Scientist: The target is a bacterial peptidase M15: MTMMLSPHFSLAEFQVTNTGLPNVAGPTARSRMTALCHEVLEPLREDLGQPVHVTSGYRSREVNEEVNGSKTSQHMAGEAADIAVDGAPARDIAAAIVRLGLPFDQVIWYDPERGGHVHVSYTSRWNPRRQVLHAPAAGGYTEGL

The starting binder is an antibody Fv, with each chain numbered sequentially: VH: QVQLQESGAEVMKPGASVKISCKATGYISPVSETEWVKQRPGHGLEWIGEIIMKYGTTYYNEKFKGKATFTADTSSNTAYMQLSSLTSEDSAVYYCARHHNDNLYWGQGTTLTVSS VL: DIELTQSPATLSVTPGDSVSLSCRASQSVQEDLHWYQQKSHESPRLLIKYASESLSGIPSRFSGSGSGTDFTLSINSVETEDFGMYFCQQESGDAWTFGGGTKLEIK

A model of the two together, with the target as the first chain:
């Protein structure tokens, strides 16, 4: 039986990596992933009425370096997940998170050329930024939906 | 301003149980972790584990499984640690700590003395 | 569990001296090492996080360095309020662990 962080999200799926490197979350990161699932991912899943796929969750420092992640990445803290929903454009997923008033810290939606997924984070360490960014095909980031 | 207030000092007999409280005043999210730490002279600081108050999710240091039990009351913003089957090895100062604003705030400590 | 060994155990100095405190981990903790101060009869206080990141409200005379297994806390020009215990702590493993501490005392 896989350990469940919440009704529809497992620890195992949060720890999956394509790098082949060790990717095991410690106790503090597991607690934070649990909060992300309960506060953001479960309500989003309920609203969309279909599975929310976690394509990248927790990243160990080694994994984060291998994928050229930020040194301050919330994936290393257990506060972020990259998600996708079959048949839903990234913009629509991000819009649902905002429309529902979910307590996110950061949402980034990516154009299809950059993966077509959504990065979402939740934090209890500080007051949330409630930042929404777009990662357009051309590179960089712009604010908003 | 966040402040953590722990319950007062306790003197207990071996075999008893005690429940230590940690109440936060000021705003802290109920989903922030509450950490519990033991300090004895000559043994330094030992992490007991943590609880997320809103979900009741707990993680225990293996050394303290069966000794410590965490609970919480979200409405009063209070975390609890129960220590069972007390022995003289449980005599220590017990701290709670909470994450807030990229910092870690500590309670004042609860002194537990276990003596026959 | 990852063992943290602090040295020296006691460091006797005159105010105005600059000092370095060592913390060595039994295996790599990368940069997941934090430093705390604990004065007599007080709770611990976080000084430095992630080996070298400063915190608001902590005097700039405190700095940290290192990665992997070898870490240093530096105090530039020790003040009388700095005397007390200093602990390192790691969060890379399954459980937090703390070093045994370095006592900074007046000569």
């Amino acid at each position: 039986m896989t350990m469940m962080l919440s009704p529809h999200f497992s620890l195992a799926e949060f720890q999956v990596t394509n790098t082949g490197l060790p990717n095991v979350a410690g106790p503090t990161a597991r607690s934070r992933m649990t909060a992300l699932c309960h506060e953001v991912l479960e309500p989003l899943r309920e609203d969309l009425g279909q599975p929310v796929h976690v394509t990248s969750g927790y990243r160990s420092r080694e994994v984060n370096e291998e994928v050229n992640g930020s040194k301050t990445s919330q994936h290393m803290a257990g506060e972020a997940a990259d998600i996708a929903v079959d048949g839903a454009p990234a913009r629509d997923i991000a819009a649902a998170i905002v429309r529902l008033g979910l307590p996110f810290d950061q949402v980034i939606w990516y154009d299809p050329e950059r993966g077509g997924h959504v990065h979402v984070s939740y934090t209890s360490r500080w007051n949330p930024r409630r930042q929404v960014l777009h990662a357009p095909a051309a590179g960089g980031y712009t604010e908003g939906l | 301003q966040v402040q953590l207030q722990e319950s007062g000092a306790e003197v207990m007999k071996p075999g008893a149980s005690v429940k230590i409280s940690c109440k936060a005043t000021g705003y802290i999210s109920p989903v922030s972790e509450t950490e519990w730490v033991k300090q004895r002279p000559g043994h330094g600081l030992e992490w007991i584990g943590e609880i997320i108050m809103k979900y009741g999710t707990t993680y225990y240091n293996e050394k303290f499984k069966g000794k410590a039990t965490f609970t919480a009351d979200t409405s009063s913003n209070t975390a609890y640690m129960q220590l069972s089957s007390l022995t003289s090895e449980d005599s220590a100062v017990y701290y709670c700590a909470r994450h807030h604003n990229d910092n870690l705030y500590w309670g004042q400590g609860t002194t537990l003395t276990v003596s026959s | 569990d990852i063992e943290l060994t602090q040295s020296p155990a006691t460091l006797s100095v005159t105010p105005g001296d600059s000092v370095s405190l060592s913390c060595r981990a039994s295996q790599s903790v990368q940069e997941d090492l934090h430093w705390y101060q604990q004065k007599s009869h007080e709770s611990p206080r976080l000084l430095i996080k992630y080996a070298s990141e400063s915190l608001s409200g902590i005097p700039s005379r405190f700095s940290g360095s290192g990665s992997g297994t070898d870490f240093t806390l530096s105090i530039n020009s020790v003040e009388t309020e700095d005397f007390g215990m200093y602990f390192c702590q790691q969060e890379s493993g399954d459980a937090w662990t703390f070093g045994g501490g370095t006592k900074l005392e007046i000569k």

How does it sit?

Colleague: Every structure and outcome here is a computed prediction, untested by experiment. Heavy-chain E33, W47, E50, I52, K54, Y55 and Y59 cover the target's helical stretch from P27 to E39. Salt bridges join heavy-chain E33, K54 and D102 to target R32, E39 and R125, respectively, and light-chain E31 and D32 to target R61.

Scientist: Does heavy-chain Y59L weaken or strengthen the association?

Colleague: Neither, by prediction, so the starting design remains the current lead. This CDR-H2 tyrosine rests against target M3, R30 and S31, whereas leucine lies against P27. One nonpolar contact may make up for the others.

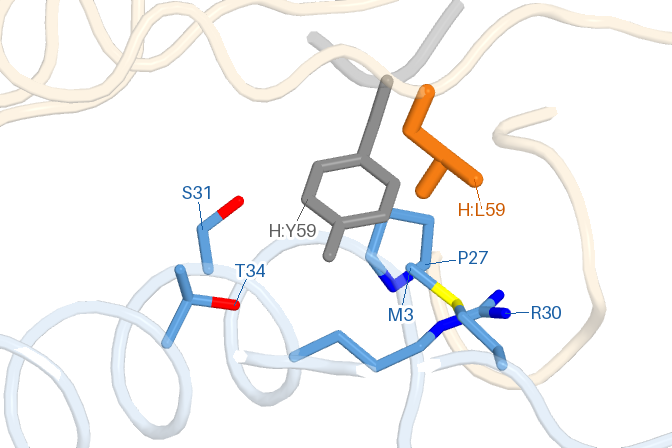
Heavy-chain Y59L near target M3, P27, R30, S31 and T34, with the old side chain gray, the new one orange and target residues blue. Each close-up shows one of several predicted models, with close polar atoms joined by dashes; the text follows the consensus of the predictions, so the two can differ.

Scientist: Is the heavy-chain D102Y mutant a stronger binder than the current lead?

Colleague: No, it is predicted to be weaker. The CDR-H3 aspartate forms a salt bridge with target R125, which neutral tyrosine cannot do. Lost charge is a plausible cause, though the mutant has no reliable pose to inspect.

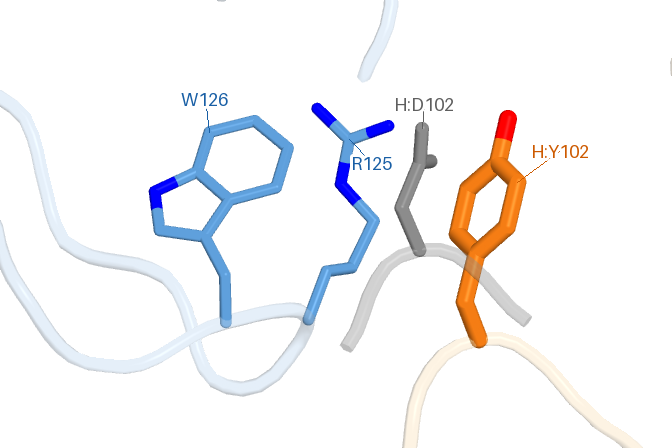
Heavy-chain D102Y with target R125 and W126.

Scientist: How does light-chain Q30K affect the bound state?

Colleague: The modelled bound state is destabilised. This CDR-L1 glutamine only grazes target R61 and E62. Lysine might be repelled by the arginine, but its placement is uncertain.

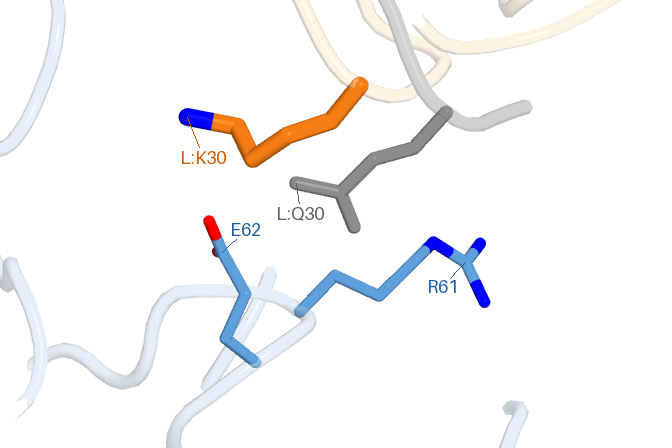
Light-chain Q30K with target R61 and E62.

Scientist: Would light-chain Q30L bind any differently from the current lead?

Colleague: Yes, more weakly in the prediction, again without a trustworthy pose. Leucine is uncharged, so repulsion cannot explain both swaps. Both remove glutamine's amide, which may suit the polar surroundings of target R61 and E62.

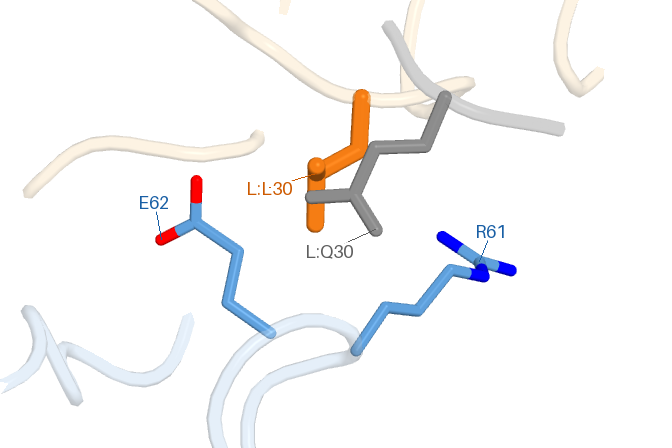
Light-chain Q30L with target R61 and E62.

Scientist: Tell me plainly whether heavy-chain Y59R helps or harms.

Colleague: It harms predicted binding. The ring lying against target M3, R30 and S31 gives way to a positive side chain, which R30 may repel. The new contacts are unresolved.

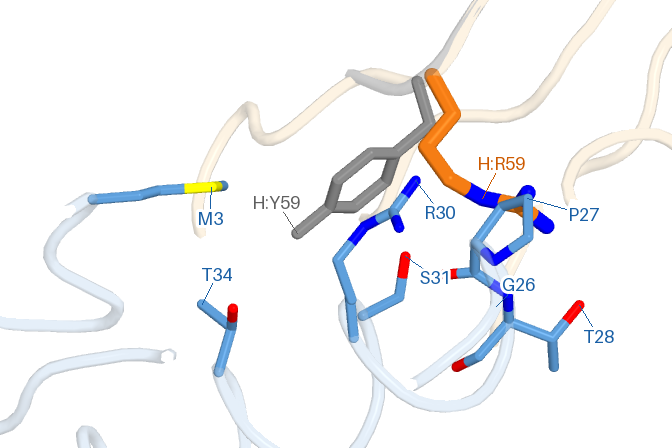
Heavy-chain Y59R laid onto the starting pose, with target residues including M3, P27, R30 and S31.

Scientist: Is heavy-chain Y59K beneficial, detrimental or neutral?

Colleague: Detrimental, as computed. Like arginine, lysine replaces the tyrosine beside target R30 and yields no dependable pose. Since leucine is tolerated, I suspect the positive charge more than the missing ring.

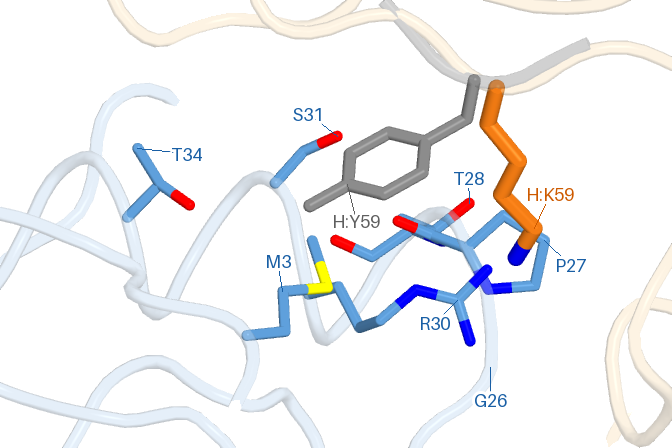
Heavy-chain Y59K laid onto the starting pose, with target residues including M3, P27, R30 and S31.

Scientist: Does heavy-chain D102P strengthen the association or weaken it?

Colleague: It is expected to weaken it, and the pose is uncertain. Proline may constrain the loop, but it shares with tyrosine the loss of the acid that pairs with target R125, which is the simpler explanation. None of these swaps is kept.

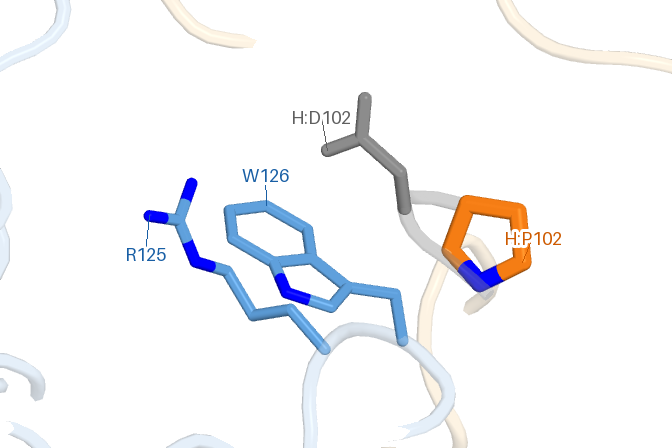
Heavy-chain D102P with target R125 and W126.

Scientist: Does light-chain G93D make a stronger binder than the current lead?

Colleague: Yes, far stronger by prediction, and it becomes the current lead. In CDR-L3, glycine brushes target G26 and P27, while aspartate also brushes V24 and A25. Such faint contacts hardly explain the gain.

The larger changes lie elsewhere. Heavy-chain E50 gains a salt bridge with target R30, and heavy-chain Y55 now packs against target T34. Heavy-chain E33 trades its salt bridge with target R32 for a hydrogen bond to S31. Heavy-chain V31 and Y59 lose their packing with target Y122 and S31, respectively. Replacing a flexible glycine may settle the antibody into a better position.

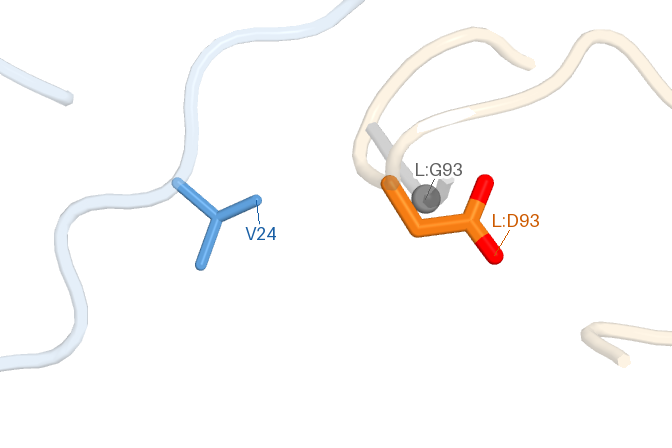
Light-chain G93D with target V24, the old binder laid onto the new pose.

Scientist: What does adding light-chain S92G do to the bound state?

Colleague: It stabilises the modelled complex, so the current lead now carries both swaps. This CDR-L3 serine skims target V24 and G26, and glycine skims only V24. No new contact accounts for the improvement, though extra room or backbone freedom could help.

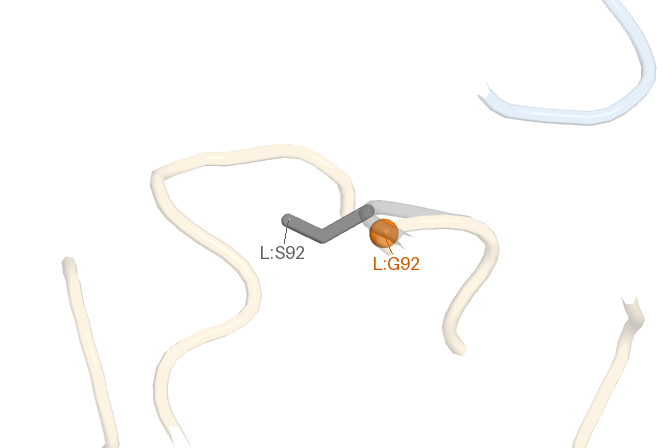
Close-up of light-chain S92G, with no target residue near enough to be drawn.

Scientist: Would heavy-chain I52A change how well the current lead binds?

Colleague: Yes, it is predicted to bind far more weakly. The CDR-H2 isoleucine packs against target S31 and T34, while alanine scarcely reaches S31. Heavy-chain E50 gives up its salt bridge with target R30 for packing on P27 and a hydrogen bond to T28. Hydrogen bonds also disappear between heavy-chain E33 and target S31, and between light-chain E91 and the backbone of target T28. Isoleucine's bulk seems to support the surrounding polar network.

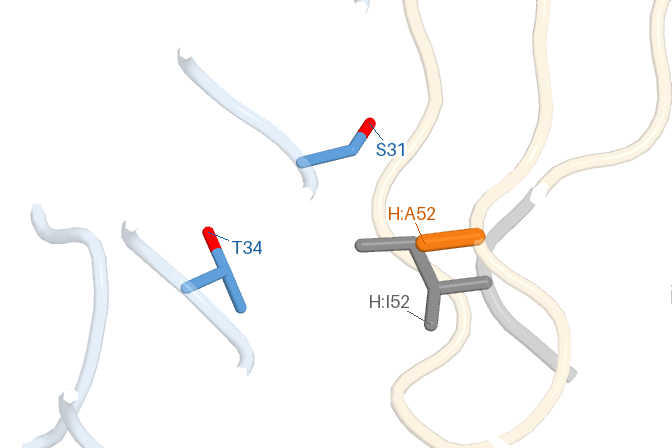
Heavy-chain I52A with target S31 and T34.

Scientist: On the current lead, does heavy-chain Y59R help or harm?

Colleague: It greatly harms predicted binding. Here tyrosine packs against target M3 and R30 and hydrogen-bonds to T34. Arginine gives no credible pose, but would presumably disturb those contacts and again put positive charge beside R30.

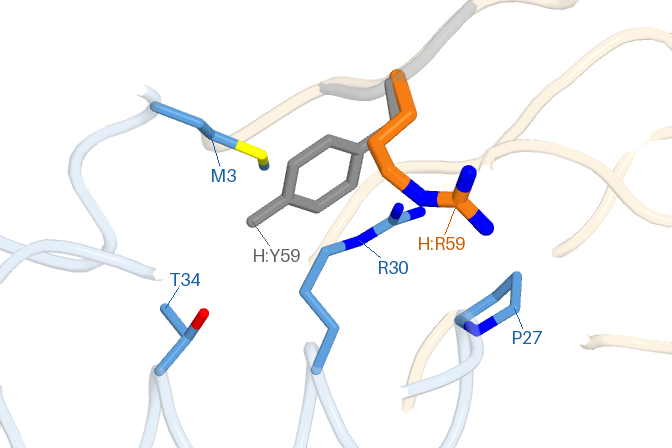
Heavy-chain Y59R laid onto the earlier design's pose, with target M3, P27, R30 and T34.

Scientist: Choose a label for light-chain G92K: beneficial, detrimental or neutral.

Colleague: Strongly detrimental in the prediction. Glycine makes only glancing contact with target V24, and the lysine mutant cannot be placed reliably. With glycine ahead of serine and lysine far behind glycine, this loop position probably favors a minimal side chain, though charge may matter too.

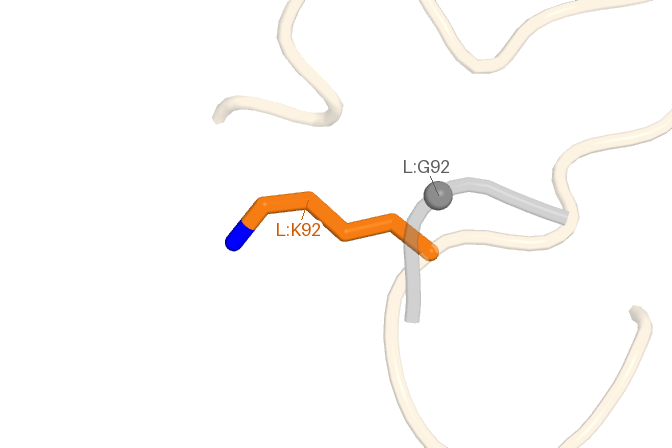
Close-up of light-chain G92K, with no target residue near enough to be drawn.

Scientist: Does heavy-chain S29N weaken or strengthen the association?

Colleague: Predicted binding is about the same, so the current lead stands. In CDR-H1, serine just reaches target S124, and asparagine packs against it. That small added contact apparently counts for little.

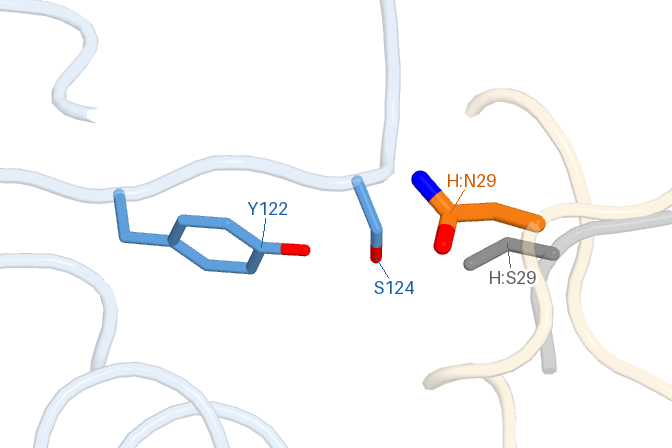
Heavy-chain S29N with target Y122 and S124.

Scientist: Is the heavy-chain S29F mutant stronger than the current lead?

Colleague: Yes, it is predicted to be stronger, and the swap is kept. Where serine only grazes target S124, phenylalanine lies across S124, R125, W126 and N127. Heavy-chain V31 gains packing against target E39 and Y122 and a backbone hydrogen bond to S124, although heavy-chain E33 loses its hydrogen bond to target S31. The broad ring probably covers loop surface that neither serine nor asparagine can.

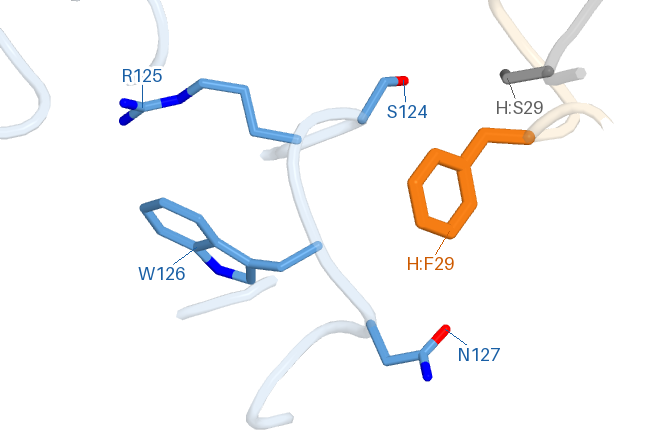
Heavy-chain S29F with target S124, R125, W126 and N127.

Scientist: Which design comes out best overall?

Colleague: The one with light-chain G93D+S92G and heavy-chain S29F. It has a confidently modelled interface and is predicted to bind far better than the start. Its sequence is: VH: QVQLQESGAEVMKPGASVKISCKATGYIFPVSETEWVKQRPGHGLEWIGEIIMKYGTTYYNEKFKGKATFTADTSSNTAYMQLSSLTSEDSAVYYCARHHNDNLYWGQGTTLTVSS VL: DIELTQSPATLSVTPGDSVSLSCRASQSVQEDLHWYQQKSHESPRLLIKYASESLSGIPSRFSGSGSGTDFTLSINSVETEDFGMYFCQQEGDDAWTFGGGTKLEIK

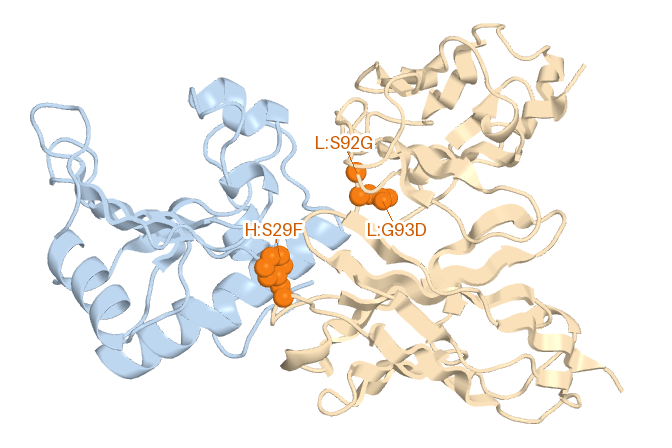
The final complex, with the target pale blue, the binder pale orange and side chains that differ from the start as orange spheres.

Scientist: What does this target want from a binder?

Colleague: The predictions favor nonpolar bulk against its helix and a neighbouring loop. Heavy-chain I52 and Y55 cover the helix between target S31 and E39, heavy-chain W47 and light-chain W96 meet target P27, and an aromatic at heavy-chain 29 covers target S124 to N127.

Around that packing, they favor complementary charges. Heavy-chain E50 pairs with target R30, heavy-chain D102 pairs with target R32 while resting against R125, light-chain E31 pairs with target R61, and heavy-chain K54 with target E39. Of these binder residues, only D102 is probed by swaps. Glutamine suits light-chain 30, where it ends up hydrogen-bonding to the backbone of target R61 and E62. CDR-L3 does best with glycine at 92 and aspartate at 93.

The predictions argue against positive charge at heavy-chain 59, shrinking heavy-chain I52, removing the acid at heavy-chain 102, lysine or leucine at light-chain 30, and lysine at light-chain 92.